Fitting an antibody to a UvrB/UvrC motif-containing protein

How does an antibody grip a surface where aromatic and aliphatic side chains lie among amides and charged groups? It has to cover the greasy parts without burying polar groups that lack a partner. That is the problem posed by this site, formed from helices and loops of a UvrB/UvrC motif-containing protein from Telluribacter. The structures and binding outcomes here are all predictions, with no measured affinities behind them.

The target sequence is: MYEYPFEVYTCIVDGTPDNYLCYQLAVALEKEQFELAAYIRDTISQRQQSFEKRVGSCEEEGELIK

The starting antibody Fv is: VH: QVKLQQSGAEFVKAGASVKLSCKTSGYSFTILFIHWVKQSPGQGLEWIGEIDSRNGKTNYNQKFKGKATLTVDKSSSTAYMHLNSLTSEDSAVYYCTSFFSSSASWGQGTTVTVSS VL: DIELTQSPLSLPVSLGDQASISCTSSQSLVFNPLITLLHWYLQKPGQSPKLLIYTVSNRASGVPDRFSGSGSGTDFTLKISRVEAADLGIYFCSQDLDDTSTFGGGTKLEIK

Backbone model:
């Protein structure tokens, strides 16, 4: 199952750079750690959404200022 | 599955420049970094650098700074590598590659041949 | 710079033998408790490299279970339990720690 409390794993995932998240997801799936895999998948999606929102916010902010 | 399709072979004179391409397809939602790798006879594999397909942010092997420039065109899903001031030492096969979903996709390679 | 040293440079085998290839890193490749950034590739003549093992011990999609990887922070091993003709070629280890990547010098698996 898990060697540490689950929150240790989520903390590690939260601090992982974007380019390594795919490795962590693949490893979690291989170990059948499906709760952790779901957390990592959600983290990947959240970071993609945050990137898109940040870009969109800059465009909207520029319009509002004008 | 991510598919990487590279541009065709290049035959160029020393001192010239070349721009190689790597078209990506087959992914739907994820963070994708495109890496470039040089393979010359007798020297094995050398990592040139990487580019974030989302925002064009790059990291380079120090050896290739000034030689290679990586860019991405999001509208065509194509990554590019520009090699300048070519010499015979730049004659090699160049690959693009990316890791996705427990797998790595590699382009078929682009051979660059530099003549004096 | 992280150096990867492979041994042996050439590994002659008979079909059906077990093969073992070593990769030693000049620095620990542990990124965090979840991943250690050491990977293995096979390149057959005239082909692009193919990923065999990522993060020390995890087989890439479609790689048979006769390939296994093991190791610790600096010392890593790839094993092939029953070598087949399709396994012949050059094996490379690689690392991508610290936003850079390097490759080992390669090990040629060939018929005795």
């Amino acid at each position: 199952m898990y060697e540490y409390p689950f929150e240790v794993y989520t903390c590690i995932v939260d601090g992982t750079p974007d380019n390594y998240l795919c490795y962590q997801l693949a490893v979690a799936l291989e170990k059948e750690q499906f709760e952790l895999a779901a957390y990592i998948r959600d983290t990947i999606s959240q970071r993609q959404q945050s990137f898109e929102k940040r870009v969109g916010s800059c465009e909207e902010e520029g319009e509002l200022i004008k | 599955q991510v598919k990487l399709q590279q541009s065709g072979a290049e035959f160029v004179k020393a001192g010239a420049s070349v721009k190689l391409s790597c078209k990506t397809s087959g992914y739907s939602f994820t963070i994708l970094f495109i890496h470039w790798v040089k393979q010359s006879p007798g020297q094995g594999l050398e990592w040139i650098g990487e580019i974030d397909s989302r925002n064009g942010k790059t990291n380079y092997n120090q050896k290739f700074k000034g030689k290679a420039t990586l860019t991405v065109d999001k509208s065509s899903s194509t990554a590019y590598m520009h090699l300048n001031s070519l010499t015979s030492e730049d004659s090699a096969v160049y690959y693009c590659t990316s890791f996705f979903s427990s797998s790595a996709s590699w382009g078929q390679g682009t051979t660059v041949t530099v003549s004096s | 710079d992280i150096e990867l040293t492979q041994s042996p440079l050439s590994l002659p085998v008979s079909l059906g033998d077990q093969a073992s290839i070593s990769c030693t890193s000049s620095q620990s490749l542990v990124f965090n408790p979840l991943i250690t950034l050491l990977h293995w590739y096979l390149q057959k003549p005239g082909q692009s490299p193919k990923l065999l093992i990522y993060t020390v011990s995890n087989r890439a999609s479609g790689v048979p279970d006769r390939f296994s990887g093991s190791g610790s922070g600096t010392d890593f091993t790839l094993k092939i339990s029953r070598v087949e003709a399709a396994d012949l070629g050059i094996y490379f280890c690689s690392q991508d720690l610290d936003d850079t990547s390097t490759f080992g010098g390669g090990t040629k698996l060939e018929i005795k």

Numbering runs sequentially along each chain, not by an antibody scheme. Antibody residues are marked heavy-chain or light-chain, and unmarked residues belong to the target. Each round edits the reference, meaning the best design so far, and is compared with it.

What does heavy-chain F99L do in CDR-H3? The result is inferior by the score. The original ring rests against the target's Cys22 and Tyr23, whereas leucine keeps only a hydrogen bond to Tyr23 involving the backbone. Heavy-chain Phe33 also loses Asp18, and light-chain Ile35 loses Tyr20. Leucine is hydrophobic, but probably too small to replace the ring.

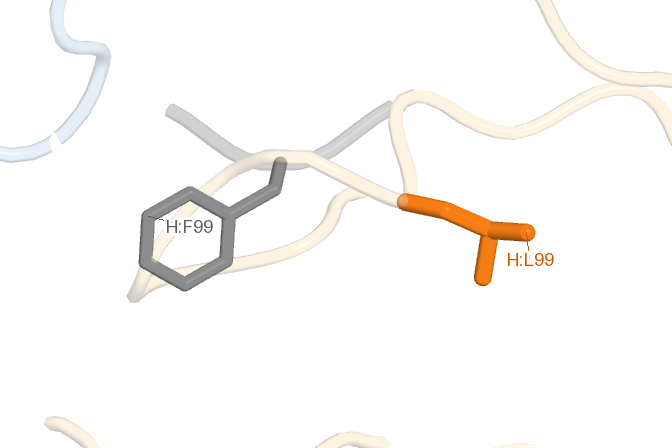
Heavy-chain F99L, with the old binder laid onto the new pose, the old side chain gray and the new one orange; target residues, blue in these close-ups, are too distant to appear. Each close-up shows one of several predicted models, with close polar atoms joined by dashes; some don't hold up in repeat predictions, and the text doesn't count them.

How do light-chain L34Y in CDR-L1 and D96E in CDR-L3 fare together? By the score, the pair is far inferior. In the reference, light-chain Leu34 nestles against Tyr9, Ile12 and Gln24, while light-chain Asp96 hydrogen-bonds to Tyr20 and Tyr23. The variant cannot be placed reliably on the target. Both side chains grow, so crowding is plausible, but neither edit can be singled out.

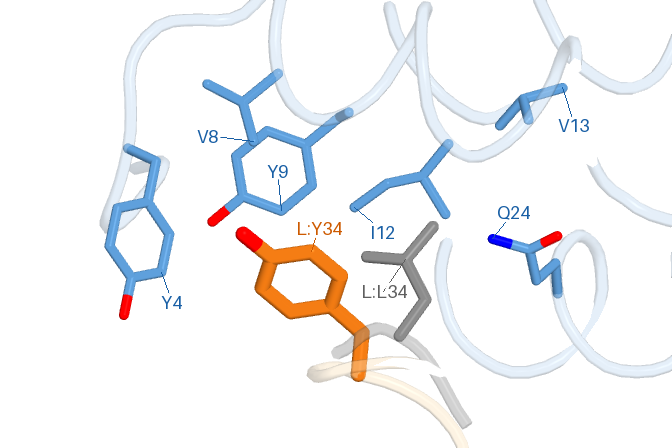
Light-chain L34Y, with target residues including Tyr9, Ile12 and Gln24.

What follows from combining heavy-chain F99I with light-chain T55I in CDR-L2? This design is inferior by the score. Like leucine, isoleucine at heavy-chain 99 trades the ring's packing for a backbone hydrogen bond with Tyr23. Light-chain Ile55 keeps Tyr23 and adds Val27, but CDR-L1 loses contacts with Tyr20, Tyr23 and Gln24. The missing ring is a likely cost, though the edits are not separated.

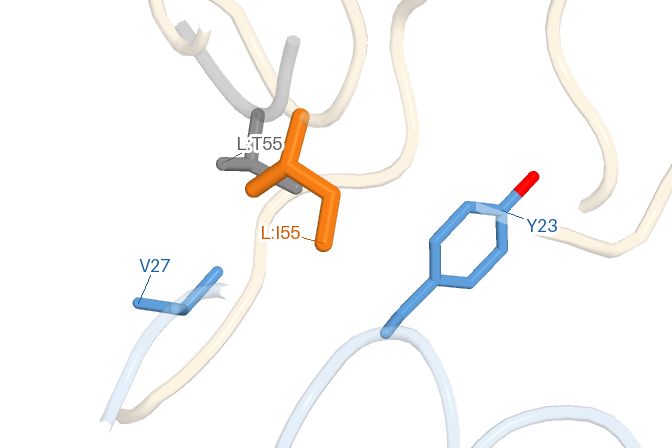
Light-chain T55I, with the target's Tyr23 and Val27.

Suppose the light chain takes I35D in CDR-L1 along with T55F: what happens? The score rates the combination inferior. Light-chain Ile35 lies against Tyr20, Tyr23 and Gln24, and aspartate offers just a hydrogen bond to Gln24. Light-chain Phe55 still meets Tyr23, but light-chain Leu37 loses that tyrosine and light-chain His39 its hydrogen bond to it. A charge may sit poorly among these rings, or the added bulk may disturb them.

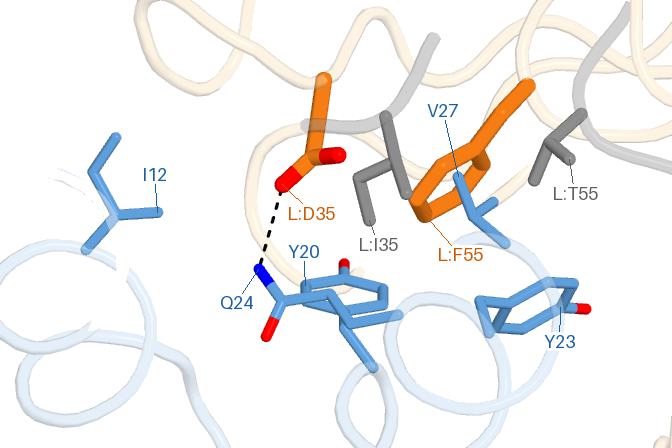
Light-chain I35D and T55F, with target residues including Tyr20, Tyr23 and Gln24.

And what about light-chain I35W alone? It is far inferior by the score. No dependable bound arrangement emerges, so there are no new contacts to read. The space that isoleucine occupies beside Tyr20, Tyr23 and Gln24 is probably too tight for an indole.

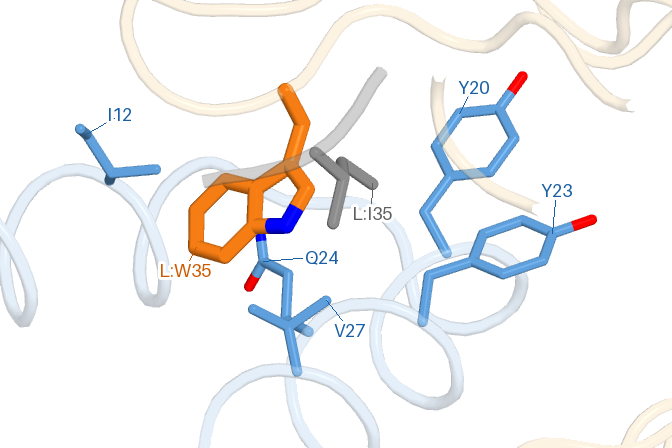
Light-chain I35W, with the target's Ile12, Tyr20, Tyr23, Gln24 and Val27.

Where does heavy-chain F99V leave the design? It ends up inferior by the score. Valine only grazes Tyr23, the antibody shifts, and the same Asp18 and Tyr20 contacts vanish as with leucine. All three aliphatic replacements give up the packing against Cys22 and Tyr23, which suggests that this position needs a broad, flat side chain.

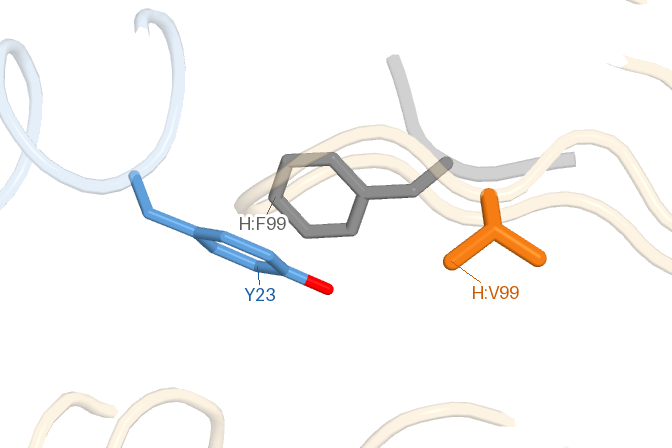
Heavy-chain F99V, with the old binder laid onto the new pose and the target's Tyr23.

What is the effect of light-chain H39M, at the end of CDR-L1? The score is essentially unchanged, and the reference stays. Methionine keeps histidine's contact with Tyr23 but not its hydrogen bond. Elsewhere, gains and losses are mixed: heavy-chain Glu50 bonds to Asn19, for example, while light-chain Leu34 leaves Gln24. The histidine's hydrogen bond appears dispensable.

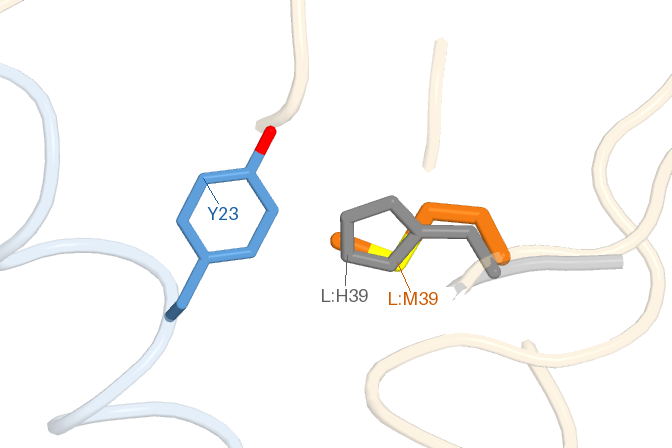
Light-chain H39M, with the target's Tyr23.

How does the design respond to light-chain I35T with T55E? It is inferior by the score. Light-chain Thr35 holds none of isoleucine's contacts consistently, while light-chain Glu55 hydrogen-bonds to Tyr23 and reaches Val27. The antibody moves, bringing new CDR-H3 contacts, but heavy-chain Phe33 leaves Asp18 and Asn19, and heavy-chain Arg54 loses its salt bridge to Asp18. The new contacts apparently do not repay those losses, whichever edit causes them.

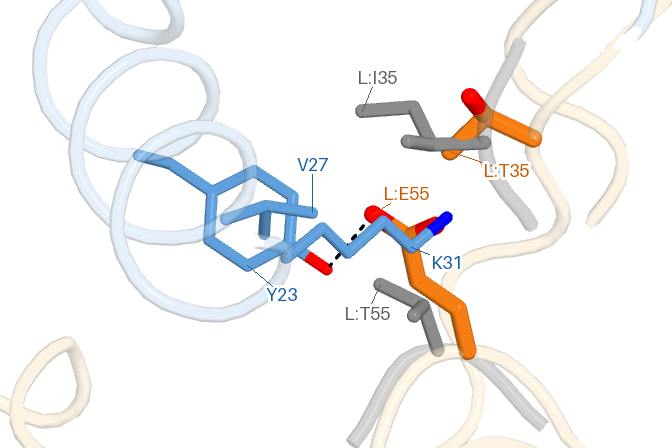
Light-chain T55E and I35T, with the old binder laid onto the new pose and the target's Tyr23, Val27 and Lys31.

What comes of light-chain N32H in CDR-L1 plus D98E in CDR-L3? The score finds this variant far inferior. Histidine retains asparagine's contact with Ile12 and adds a hydrogen bond to Gln24. Glutamate makes a backbone hydrogen bond with Tyr20, which aspartate only brushed. However, light-chain Pro33, Leu34 and Ile35 lose Ile12, Gln24 and Tyr20, respectively. CDR-L1 may be unseated, though the contacts hardly explain so large a drop.

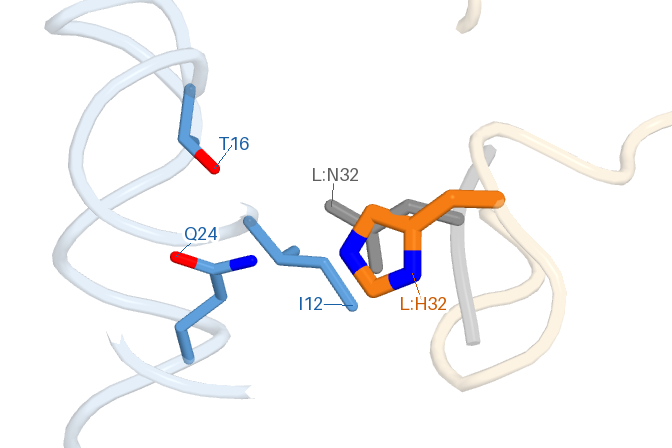
Light-chain N32H, with the target's Ile12, Thr16 and Gln24.

What does heavy-chain R54M change in CDR-H2? By the score, the design is about level with the reference and does not replace it. Arginine forms a salt bridge with Asp18 and leans on Phe51. Methionine gives up the bridge, keeps Phe51 and adds Gln48. The extra packing seems to offset the lost charge pair.

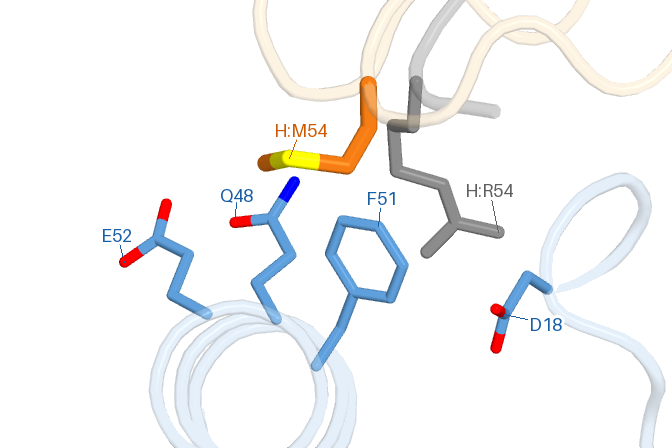
Heavy-chain R54M, with the target's Asp18, Gln48, Phe51 and Glu52.

How does heavy-chain R54F compare? It is superior by the score and becomes the reference. The salt bridge goes again, but the ring spreads across Gln48, Phe51 and Glu52, and heavy-chain Thr30 gains a backbone hydrogen bond with Gln48. A rigid ring probably covers this helix face better than flexible arginine or methionine.

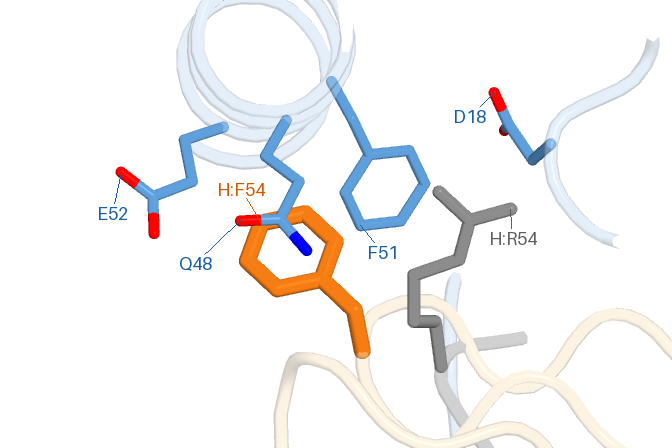
Heavy-chain R54F, with the target's Asp18, Gln48, Phe51 and Glu52.

What if that position then takes heavy-chain F54S? The outcome is inferior by the score, so phenylalanine stays. Serine scarcely reaches Gln48 and leaves Phe51 and Glu52 altogether. This suggests that phenylalanine's advantage comes from the surface it covers, beyond simply removing arginine.

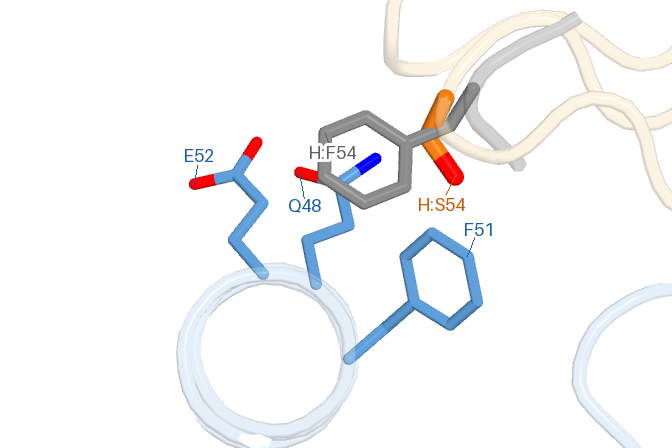
Heavy-chain F54S, with the target's Gln48, Phe51 and Glu52.

How does light-chain F31M play out in CDR-L1? The score ranks it superior, and it is carried forward. Phenylalanine touches Thr16, Pro17 and Tyr20, while methionine keeps only Tyr20, and light-chain Ile35 picks up Val27. These contacts do not readily explain the gain. A flexible side chain may let the loop settle more comfortably.

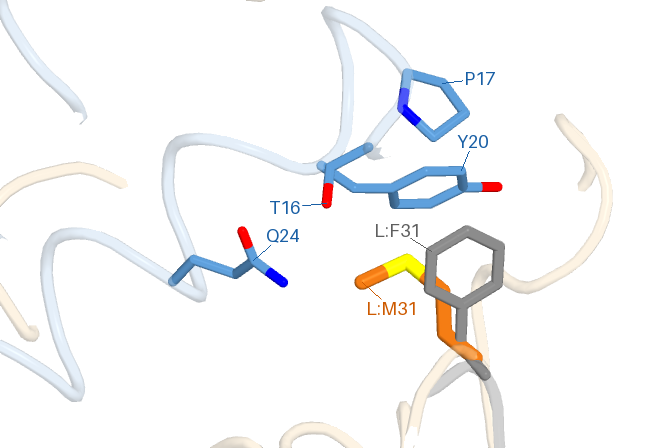
Light-chain F31M, with the target's Thr16, Pro17, Tyr20 and Gln24.

What happens when CDR-H3 receives heavy-chain F100P and S102A? Together they are far inferior by the score. Proline meets Asn19 and Tyr23, where phenylalanine had no lasting contact, and alanine, like serine, only skims the target near Ala26. The antibody shifts, and heavy-chain Thr30, Phe33 and Glu50 lose their links to Gln48, Asp18 and Asn19, respectively. Proline could be reshaping the loop, but it is not tested alone.

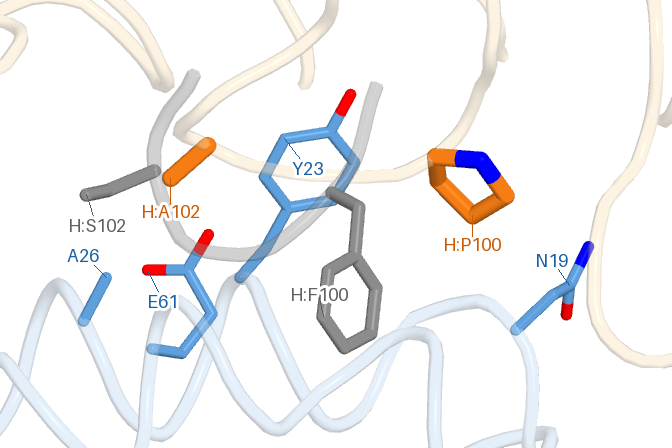
Heavy-chain F100P and S102A, with the old binder laid onto the new pose and the target's Asn19, Tyr23, Ala26 and Glu61.

What do heavy-chain D52Y in CDR-H2 and light-chain N58W in CDR-L2 do as a pair? The design is superior by the score, and both edits join the reference. The aspartate sat near the like-charged Asp18, whereas tyrosine lies against Asp18 and hydrogen-bonds to Gln48. The asparagine made glancing contact with Val27 and Glu30, whereas tryptophan covers both and Lys31. Light-chain Ile35 loses Val27, and light-chain His39 its hydrogen bond to Tyr23. Relieved repulsion and wider coverage are both plausible causes, and the credit cannot be divided.

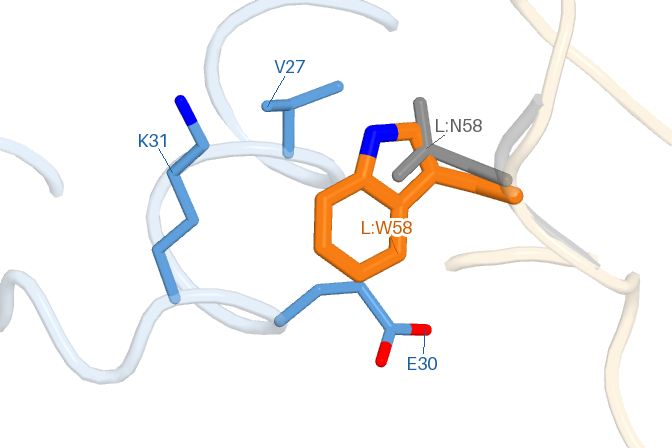
Light-chain N58W, with the target's Val27, Glu30 and Lys31.

Where do heavy-chain F33L in CDR-H1 and S102Y in CDR-H3 lead? They give a design far inferior by the score. Phenylalanine rests on Asp18 and Asn19, but leucine hardly reaches Asn19. Tyrosine exchanges serine's hydrogen bond to Glu30 for packing against Ala26 and Leu29. The antibody moves, and heavy-chain Thr30, Glu50 and Tyr52 lose their links to Gln48, Asn19 and Asp18, respectively. Either edit could be dislodging the heavy chain.

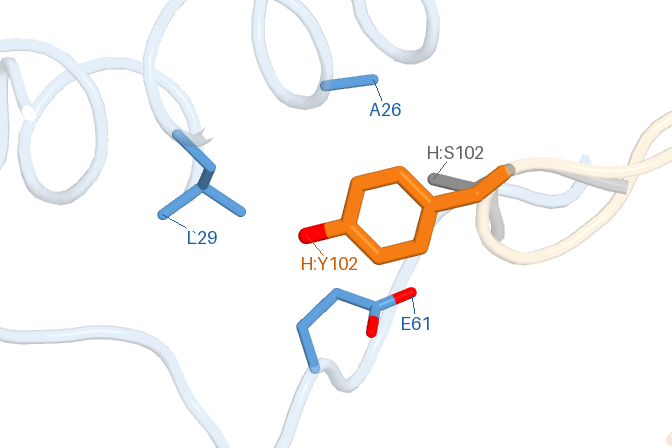
Heavy-chain S102Y, with the old binder laid onto the new pose and the target's Ala26, Leu29 and Glu61.

What results from heavy-chain Y52F with light-chain L34E? The score puts this pair down as far inferior. Lacking the hydroxyl, phenylalanine loses the hydrogen bond to Gln48 and also leaves Asp18. Glutamate keeps leucine's contact with Tyr9 and forms a salt bridge with Lys31, but abandons Ile12. The bridge apparently cannot make up for the losses, though either edit may be chiefly responsible.

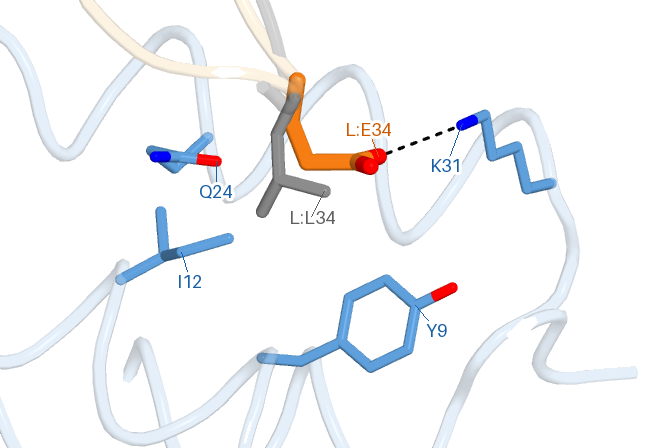
Light-chain L34E, with the target's Tyr9, Ile12, Gln24 and Lys31.

The best design carries heavy-chain D52Y and R54F with light-chain F31M and N58W. It is far superior to the start by the score, and its interface is predicted with confidence.

Its sequence is: VH: QVKLQQSGAEFVKAGASVKLSCKTSGYSFTILFIHWVKQSPGQGLEWIGEIYSFNGKTNYNQKFKGKATLTVDKSSSTAYMHLNSLTSEDSAVYYCTSFFSSSASWGQGTTVTVSS VL: DIELTQSPLSLPVSLGDQASISCTSSQSLVMNPLITLLHWYLQKPGQSPKLLIYTVSWRASGVPDRFSGSGSGTDFTLKISRVEAADLGIYFCSQDLDDTSTFGGGTKLEIK

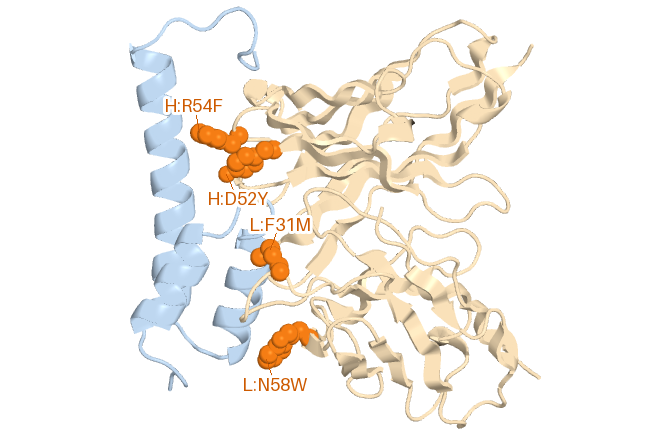
The whole final complex, with the target pale blue, the binder pale orange and the side chains that differ from the start as orange spheres.

What, then, does this target want? The predictions favor close packing around its Tyr20 and Tyr23, with a ring at heavy-chain 99 against Cys22 and Tyr23. Light-chain Asp96 supplies hydrogen bonds there, while light-chain 39 tolerates histidine or methionine. In CDR-L1 they favor moderate hydrophobic side chains: methionine at light-chain 31, leucine at 34 by Tyr9 and Ile12, and isoleucine at 35 by Gln24.

Around this core, the predictions favor an aromatic at heavy-chain 54 over Gln48, Phe51 and Glu52. As a pair, they also favor tyrosine at heavy-chain 52, linking Asp18 and Gln48, and tryptophan at light-chain 58, across Val27, Glu30 and Lys31. Heavy-chain Phe33 stays against Asp18 and Asn19.

They argue against shrinking the rings at heavy-chain 54 and 99 or putting tryptophan at light-chain 35. On evidence from paired edits only, they also discourage acids at light-chain 34 and 35 and changes at heavy-chain 100 and 102. Here a new hydrogen bond or salt bridge is not expected to help if it costs established packing.